The target is a Suf domain-containing protein from Onchocerca.

Target sequence: MEFVTQAFELMIMEFGSKTHECWIDYANFMLKYEPLTLQTIHRRAMACLTSNEIESFLVAYNSLLQNAASNYSGFDSDIGKDVEDLSDDDDENNSETEKFT

Starting minibinder sequence: NISVDELVDILLEIAKNPNKDPARAARAIIEASERSKKGSYSERRKLIRVLTEHPEVFEEIARKVKEALEKAASQ

Here is the predicted structure of the unmutated complex.
Amino acid sequence: MEFVTQAFELMIMEFGSKTHECWIDYANFMLKYEPLTLQTIHRRAMACLTSNEIESFLVAYNSLLQNAASNYSGFDSDIGKDVEDLSDDDDENNSETEKFT
Amino acid sequence: NISVDELVDILLEIAKNPNKDPARAARAIIEASERSKKGSYSERRKLIRVLTEHPEVFEEIARKVKEALEKAASQ
Repeated sequence: MEFVTQAFELMIMEFGSKTHECWIDYANFMLKYEPLTLQTIHRRAMACLTSNEIESFLVAYNSLLQNAASNYSGFDSDIGKDVEDLSDDDDENNSETEKFT
Repeated sequence: NISVDELVDILLEIAKNPNKDPARAARAIIEASERSKKGSYSERRKLIRVLTEHPEVFEEIARKVKEALEKAASQ
């Protein structure tokens, strides 16, 4: 994927500190074609992005991993989820719904 | 010069049947390769996104173009 990778790298060089969107596009591509390098993309994005973009990146990146997990269930253990998972501790089940309706 | 949206539409057609018109596919890949590295953020992003939907198809076409150019240059 040489010319696509070159295009991503040029995009990253120009915009990689300013916006998380190009990193998410690159991560999505790597997940499809070189999933072992995905951790490298994650680490590079965290190092390059300004602090106001990092949270948006992490939200979108975690979303991308969850979609991938539905297709590549063996991948979850290699990625090492160190992002804040906002929905993980929220045990909002039917315990508060009144059981009369 | 065609618009980025027209180029995206052409690339999508090529992905469906890449061997139907090899010359058209080659020209589209050359144009997409150049414009994905230049232009506005949104235009480059559009091209890269369509190229990554079927990257094996478009990389094969790009490889054939490179080989053809190298063969012509060696003569």

All structures and binding effects described here are computed, and none has been measured experimentally.

## Mutant 1

Changing binder asparagine 1 to serine leaves predicted affinity essentially unchanged. Neither side chain makes lasting contact with the target from this N-terminal loop, and the starting design remains the baseline.

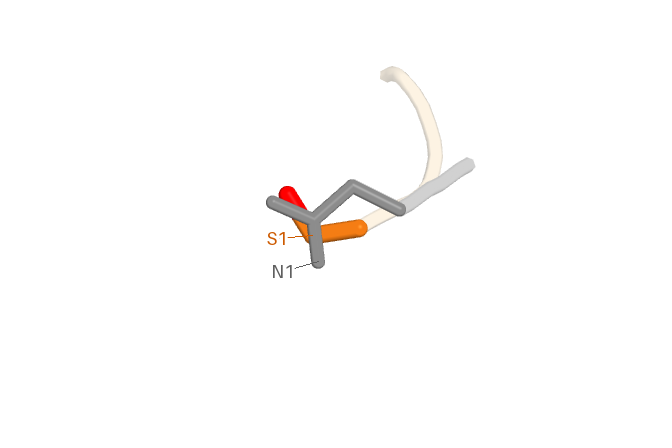
Asparagine 1 to serine, with the old side chain gray, the new one orange and no target residue (blue in the close-ups) near enough to draw. In every panel, a dashed line is a polar contact in that particular model; the discussion ignores those that don't recur across predictions.

## Mutant 2

With leucine 12 to glutamate and arginine 27 to asparagine, the binder is predicted to bind about as tightly as the baseline. These positions, in helices 1 and 2, engage the target neither before nor after, which may explain why the altered charges matter little. Neither edit is kept.

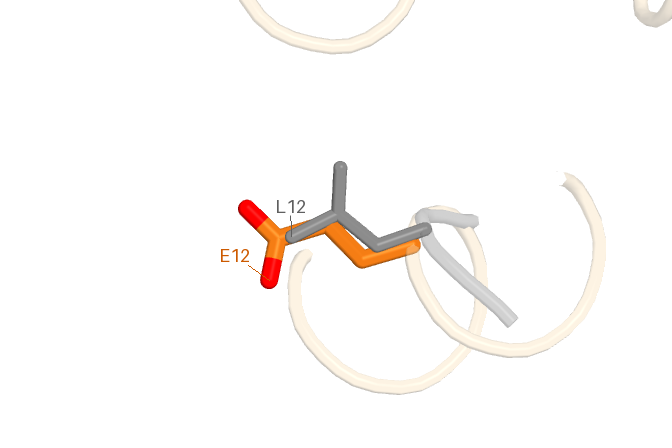
Leucine 12 to glutamate, with no target residue close enough to show.

## Mutant 3

Combining tyrosine 41 to asparagine with glutamate 56 to methionine is predicted to destabilize the complex. In the baseline, Tyr41 of helix 3 lies against target Met11, Phe15 and Thr19 and hydrogen bonds to the backbone of Cys22, whereas Glu56 in helix 4 has no stable partner. The mutant cannot be placed reliably on the target. Loss of the aromatic ring is the likelier cause, although the edits are not separated, and both are dropped.

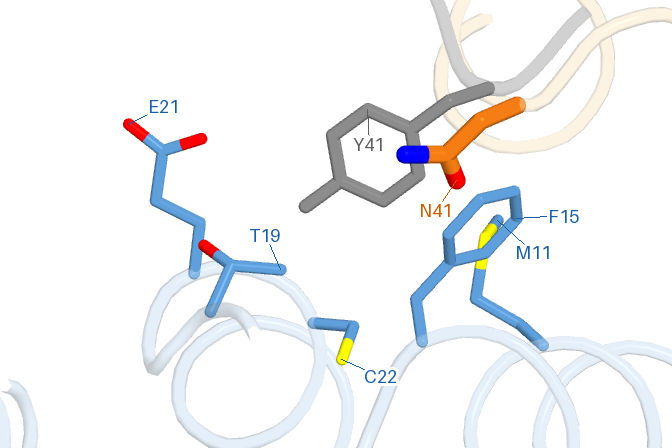
Tyrosine 41 to asparagine, overlaid on the baseline pose, with target Met11, Phe15, Thr19, Glu21 and Cys22.

## Mutant 4

Predicted affinity falls sharply for tyrosine 41 to serine together with glutamate 53 to lysine. No dependable binding geometry emerges, and the baseline stands. Serine retains a hydroxyl but lacks tyrosine's reach and nonpolar surface. The charge reversal may also contribute, since binder Glu53 in helix 3 grazes target Lys32, which could repel a lysine.

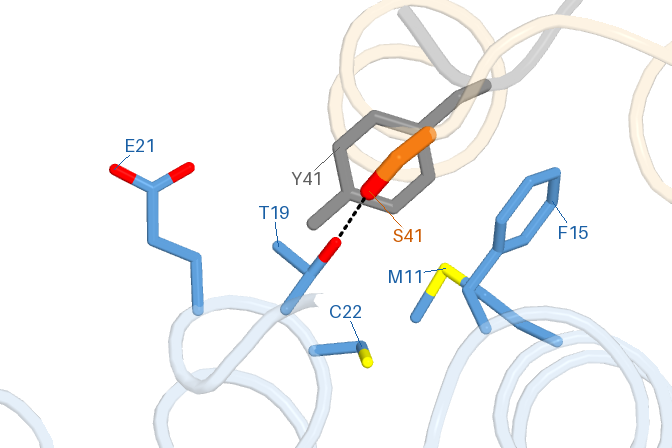
Tyrosine 41 to serine, beside target Met11, Phe15, Thr19, Glu21 and Cys22.

## Mutant 5

Arginine 49 to lysine has no appreciable effect on predicted binding. Arg49 in helix 3 forms a salt bridge with target Asp25 that lysine does not maintain. This bridge appears dispensable, perhaps because binder Arg45 also pairs with Asp25. The baseline keeps arginine.

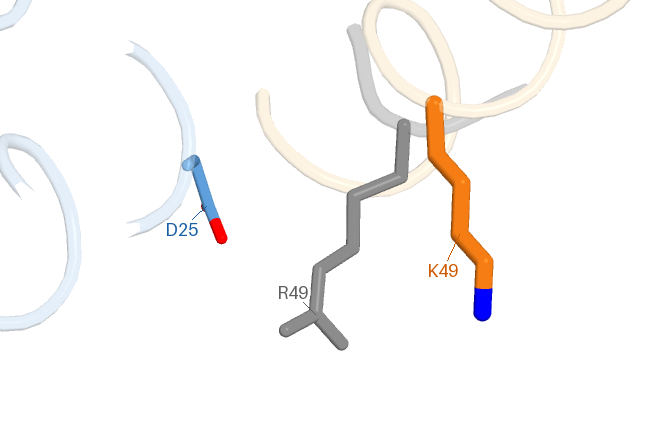
Arginine 49 to lysine, near target Asp25.

## Mutant 6

After serine 33 to threonine, the predicted stability of the complex stays about the same. Ser33 in helix 2 rests against target Phe3, and threonine only brushes that ring. The added methyl group brings no evident benefit and is not adopted.

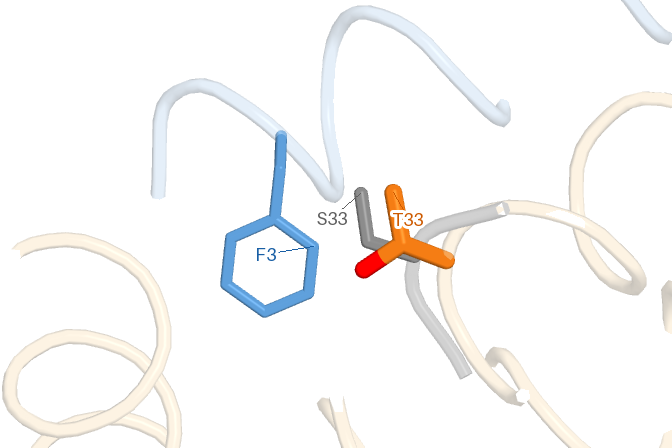
Serine 33 to threonine, next to target Phe3.

## Mutant 7

A binder carrying lysine 37 to isoleucine and arginine 45 to tryptophan is predicted to bind much more weakly. In the baseline, Lys37 of helix 2 hydrogen bonds to target Gln6 and contacts Ala7 and Leu10, while Arg45 of helix 3 forms salt bridges with target Glu21 and Asp25. The mutant's placement is uncertain. Removing positive charge beside an acidic patch is a plausible cause, but either edit could be responsible, and both are discarded.

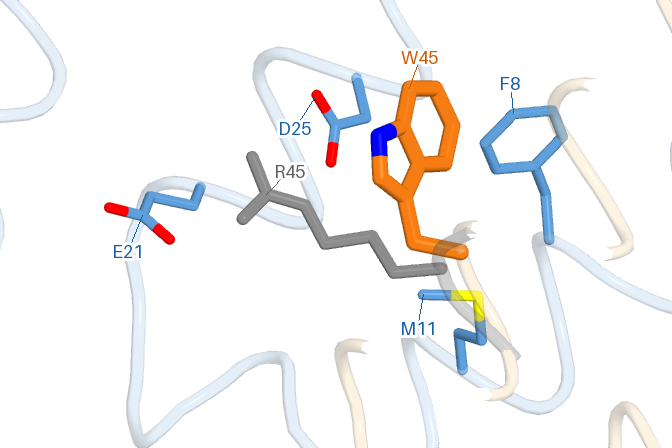
Arginine 45 to tryptophan, with target Phe8, Met11, Glu21 and Asp25.

## Mutant 8

Phenylalanine 58 to isoleucine and isoleucine 61 to leucine, both in helix 4, are together predicted to stabilize the complex. Phe58 only skims target Phe3, whereas Ile58 settles against it, suggesting that the compact, branched side chain fits beside the ring better. Position 61 remains out of contact, though an indirect contribution is possible. Binder Lys37 loses its contact with target Leu10. This mutant becomes the baseline.

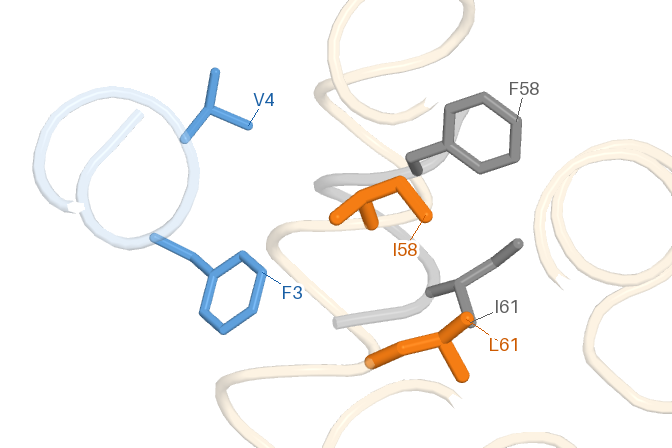
Phenylalanine 58 to isoleucine and isoleucine 61 to leucine, with target Phe3 and Val4.

## Mutant 9

Predicted affinity falls when glutamate 43 to aspartate is paired with arginine 63 to glutamate. Neither position, in helices 3 and 4 respectively, contacts the target, so local interactions do not explain the result. Elsewhere, binder Tyr41 and Glu59 lose hydrogen bonds to target Glu21 and the Glu2 backbone, and binder Pro55 leaves target Phe29. Gains at binder Lys37 and Leu51 apparently do not compensate, and the edits are not retained.

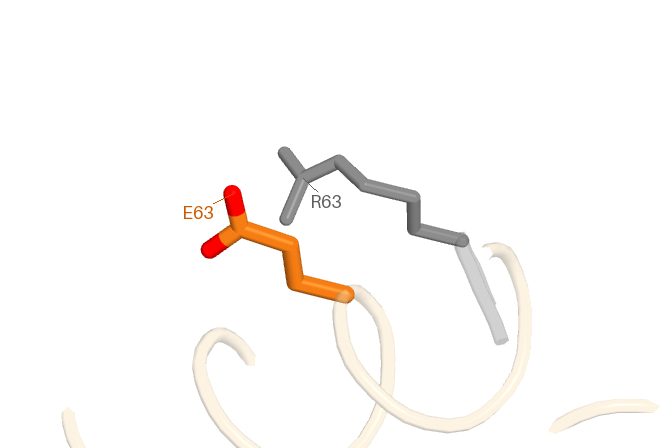
Arginine 63 to glutamate, with no target residue within drawing range.

## Mutant 10

Isoleucine 58 to leucine, on its own, is predicted to destabilize the complex. Leucine fails to hold the contact with target Phe3. Binder Thr52 also shifts from target Phe8 toward Val4 and Tyr33, and the Tyr41 hydrogen bond to target Glu21 disappears. Because the two side chains are isomers, shape probably matters more here than hydrophobicity alone. Ile58 stays.

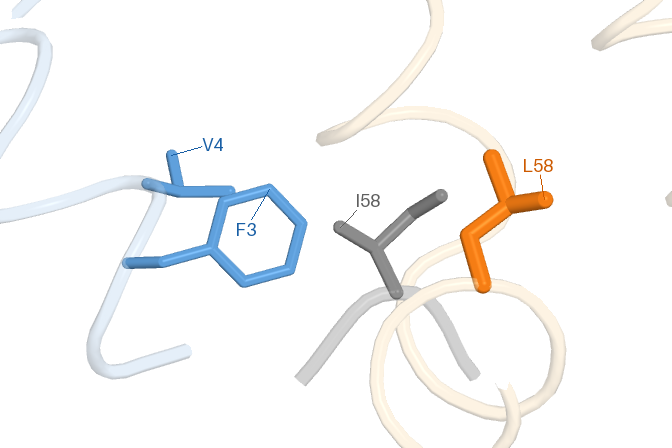
Isoleucine 58 to leucine, beside target Phe3 and Val4.

## Mutant 11

The pairing of arginine 44 to tryptophan with threonine 52 to lysine is predicted to destabilize the complex severely. In baseline helix 3, Arg44 lies along target Met11 and forms a salt bridge with Glu14, while Thr52 nestles against target Phe8 and Phe29. The mutant has no well-defined bound arrangement. Tryptophan cannot form the salt bridge, and lysine brings length and charge to an aromatic patch, so either could be harmful. Both are dropped.

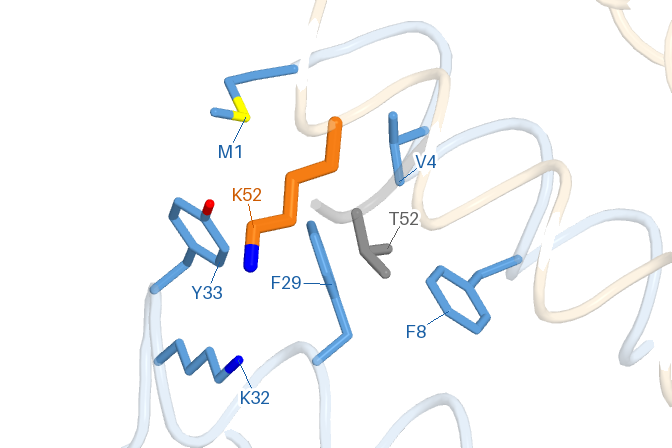
Threonine 52 to lysine, among target Met1, Val4, Phe8, Phe29, Lys32 and Tyr33.

## Mutant 12

With alanine 32 to glutamine and tyrosine 41 to tryptophan, predicted affinity falls steeply. Ala32 in helix 2 sits at the fringe of target Phe3, and baseline Tyr41 combines nonpolar contacts with hydrogen bonds to target Glu21 and Cys22. Tryptophan is bulkier and lacks the hydroxyl, while glutamine may crowd its surroundings. No reliable complex is modelled to distinguish these possibilities, and the baseline is unchanged.

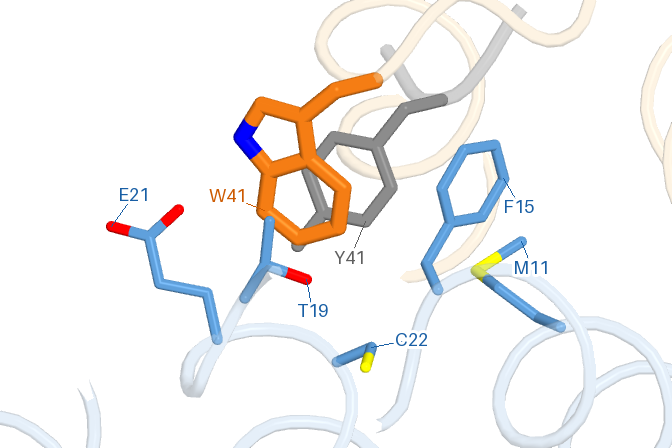
Tyrosine 41 to tryptophan, with target Met11, Phe15, Thr19, Glu21 and Cys22.

## Mutant 13

Serine 33 to leucine plus glutamate 59 to aspartate gives a binder predicted to bind more weakly. Leu33 preserves contact with target Phe3, although binder Ile29 loses it. Glu59 in helix 4 hydrogen bonds to the backbone of target Glu2, Phe3 and Val4, but the shorter aspartate reaches only Met1. That retreat may account for the loss, though it is not tested alone. Neither edit is carried forward.

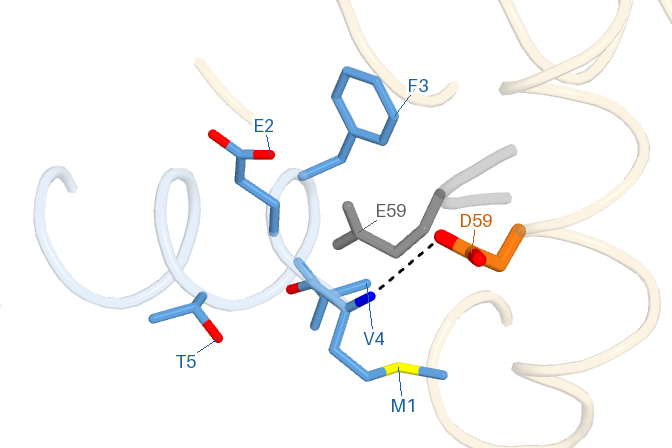
Glutamate 59 to aspartate, along target Met1, Glu2, Phe3, Val4 and Thr5.

## Mutant 14

A large fall in predicted affinity follows serine 33 to valine with glutamate 56 to serine. The original residues contact target Phe3 and, faintly, Met1, and the mutant finds no convincing placement. These modest contacts do not explain so large an effect, particularly as the similarly sized threonine is tolerated at position 33. The baseline is retained.

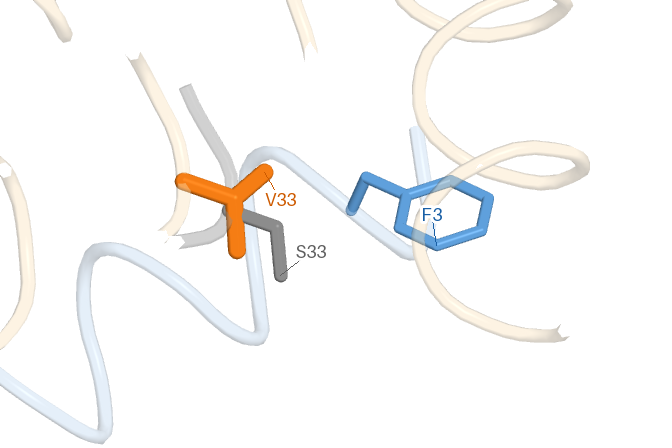
Serine 33 to valine, near target Phe3.

## Mutant 15

The single edit alanine 32 to lysine is predicted to make the binder bind far more weakly. Alanine makes only glancing contact with target Phe3, yet with lysine the complex cannot be modelled with confidence. A long polar side chain may not fit here, which would also be consistent with the glutamine in mutant 12. Ala32 is kept.

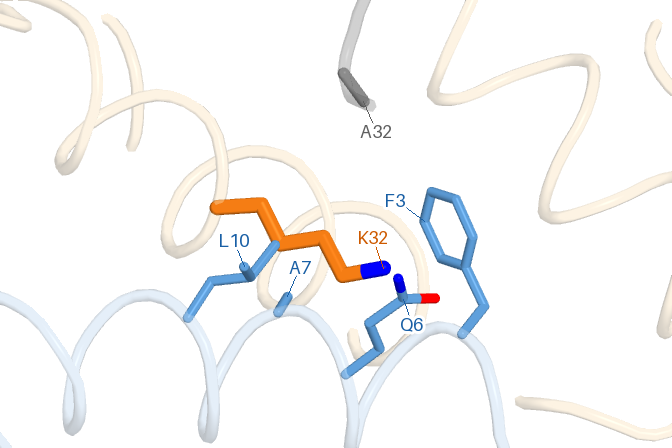
Alanine 32 to lysine, overlaid on the baseline pose, with target Phe3, Gln6, Ala7 and Leu10.

## Mutant 16

Predicted affinity rises with arginine 35 to phenylalanine. Neither residue has a persistent target contact from this helix 2 position, but binder Ala32 now rests against target Phe3. The benefit therefore seems indirect, perhaps through a change in how helix 2 sits. The edit enters the baseline.

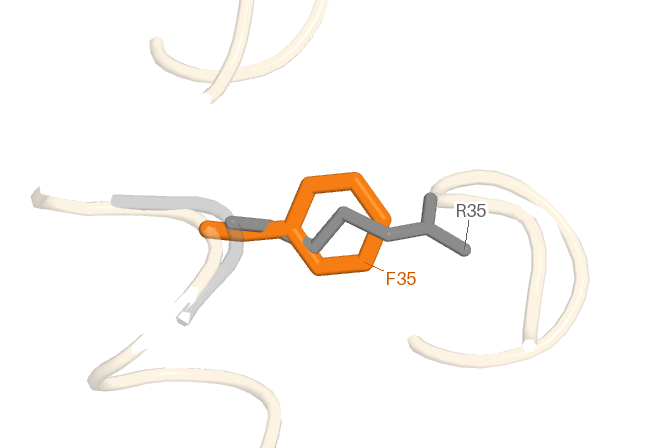
Arginine 35 to phenylalanine, with no target residue near enough to appear.

## Mutant 17

With glutamate 31 to isoleucine and serine 36 to leucine, both in helix 2, the binder is predicted to bind more tightly. Ser36 contacts target Ala7, whereas Leu36 spans Ala7 and Phe3, plausibly covering more nonpolar surface. Position 31 stays out of contact, and its share is unresolved. Binder Arg44 gains contact with target Met11, while binder Ala32 and Ser33 withdraw from Phe3 and Tyr41 loses its bond to target Cys22. Both edits join the baseline.

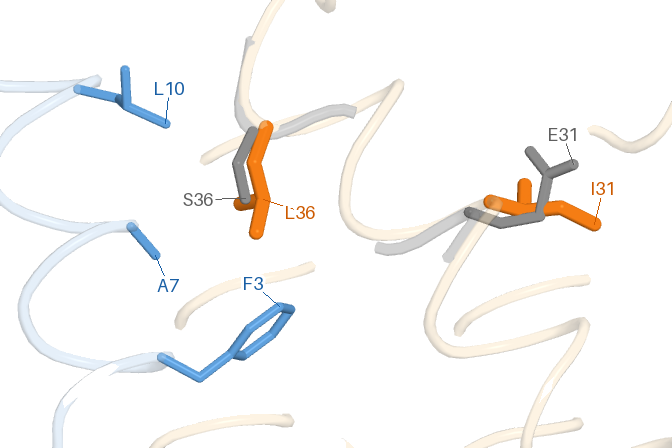
Serine 36 to leucine and glutamate 31 to isoleucine, with target Phe3, Ala7 and Leu10.

## Mutant 18

Arginine 44 to lysine combined with proline 55 to alanine is predicted to destabilize the complex strongly. Lys44 preserves the contact with target Met11 and the salt bridge to Glu14, but no longer meets Phe15. In helix 4, Pro55 lies against target Met1 and Tyr33, whereas alanine only skirts Val4, Phe29 and Tyr33. Reduced packing at either site could be responsible, despite new contacts from binder Tyr41 and Glu59. Neither edit is kept.

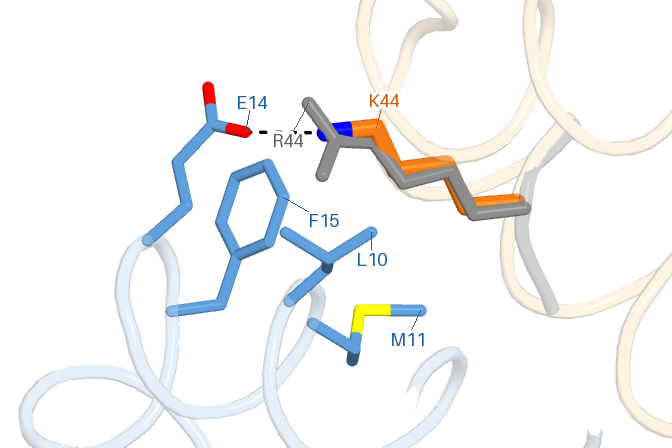
Arginine 44 to lysine, with target Leu10, Met11, Glu14 and Phe15.

## Final design and target preferences

Mutant 17 is the best design overall and is predicted to bind far more tightly than the starting binder, with a confidently modelled interface. It carries Ile31, Phe35, Leu36, Ile58 and Leu61.

Final sequence: NISVDELVDILLEIAKNPNKDPARAARAIIIASEFLKKGSYSERRKLIRVLTEHPEVIEELARKVKEALEKAASQ

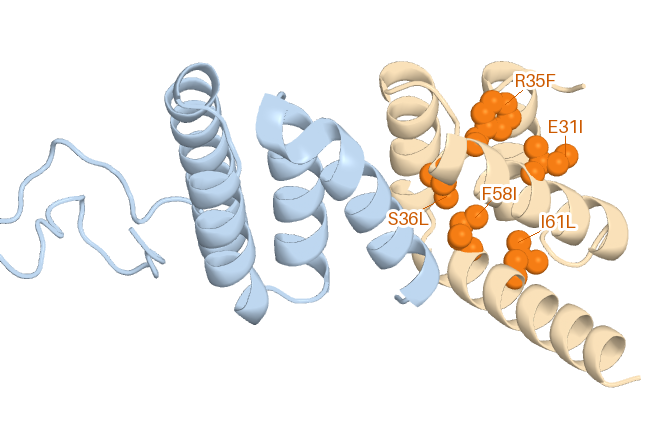
The final complex, with the target pale blue, the binder pale orange and side chains that differ from the start as orange spheres.

The predictions favor a close-fitting nonpolar surround for target Phe3, supplied by binder Ile29, Leu36, Leu51, Ile58 and Ala62, with isoleucine preferred over leucine at position 58. Binder Ile48 covers target Ala7, Phe8 and Met11, Thr52 meets Phe8 and Phe29, and Pro55 meets Met1 and Tyr33. Away from the contact surface, phenylalanine is favored over arginine at position 35.

The favored polar residues combine reach with packing. Binder Tyr41 lies against target Met11, Phe15 and Thr19 while hydrogen bonding to Glu21. Binder Arg44 and Arg45 complement target Glu14, Glu21 and Asp25, and binder Glu59 reaches the target's N-terminal backbone.

The predictions argue against lysine at binder position 32. With less certainty, because the edits come in pairs, they also disfavor replacing Tyr41, Arg44, Arg45 or Pro55, placing lysine at position 52, or shortening Glu59.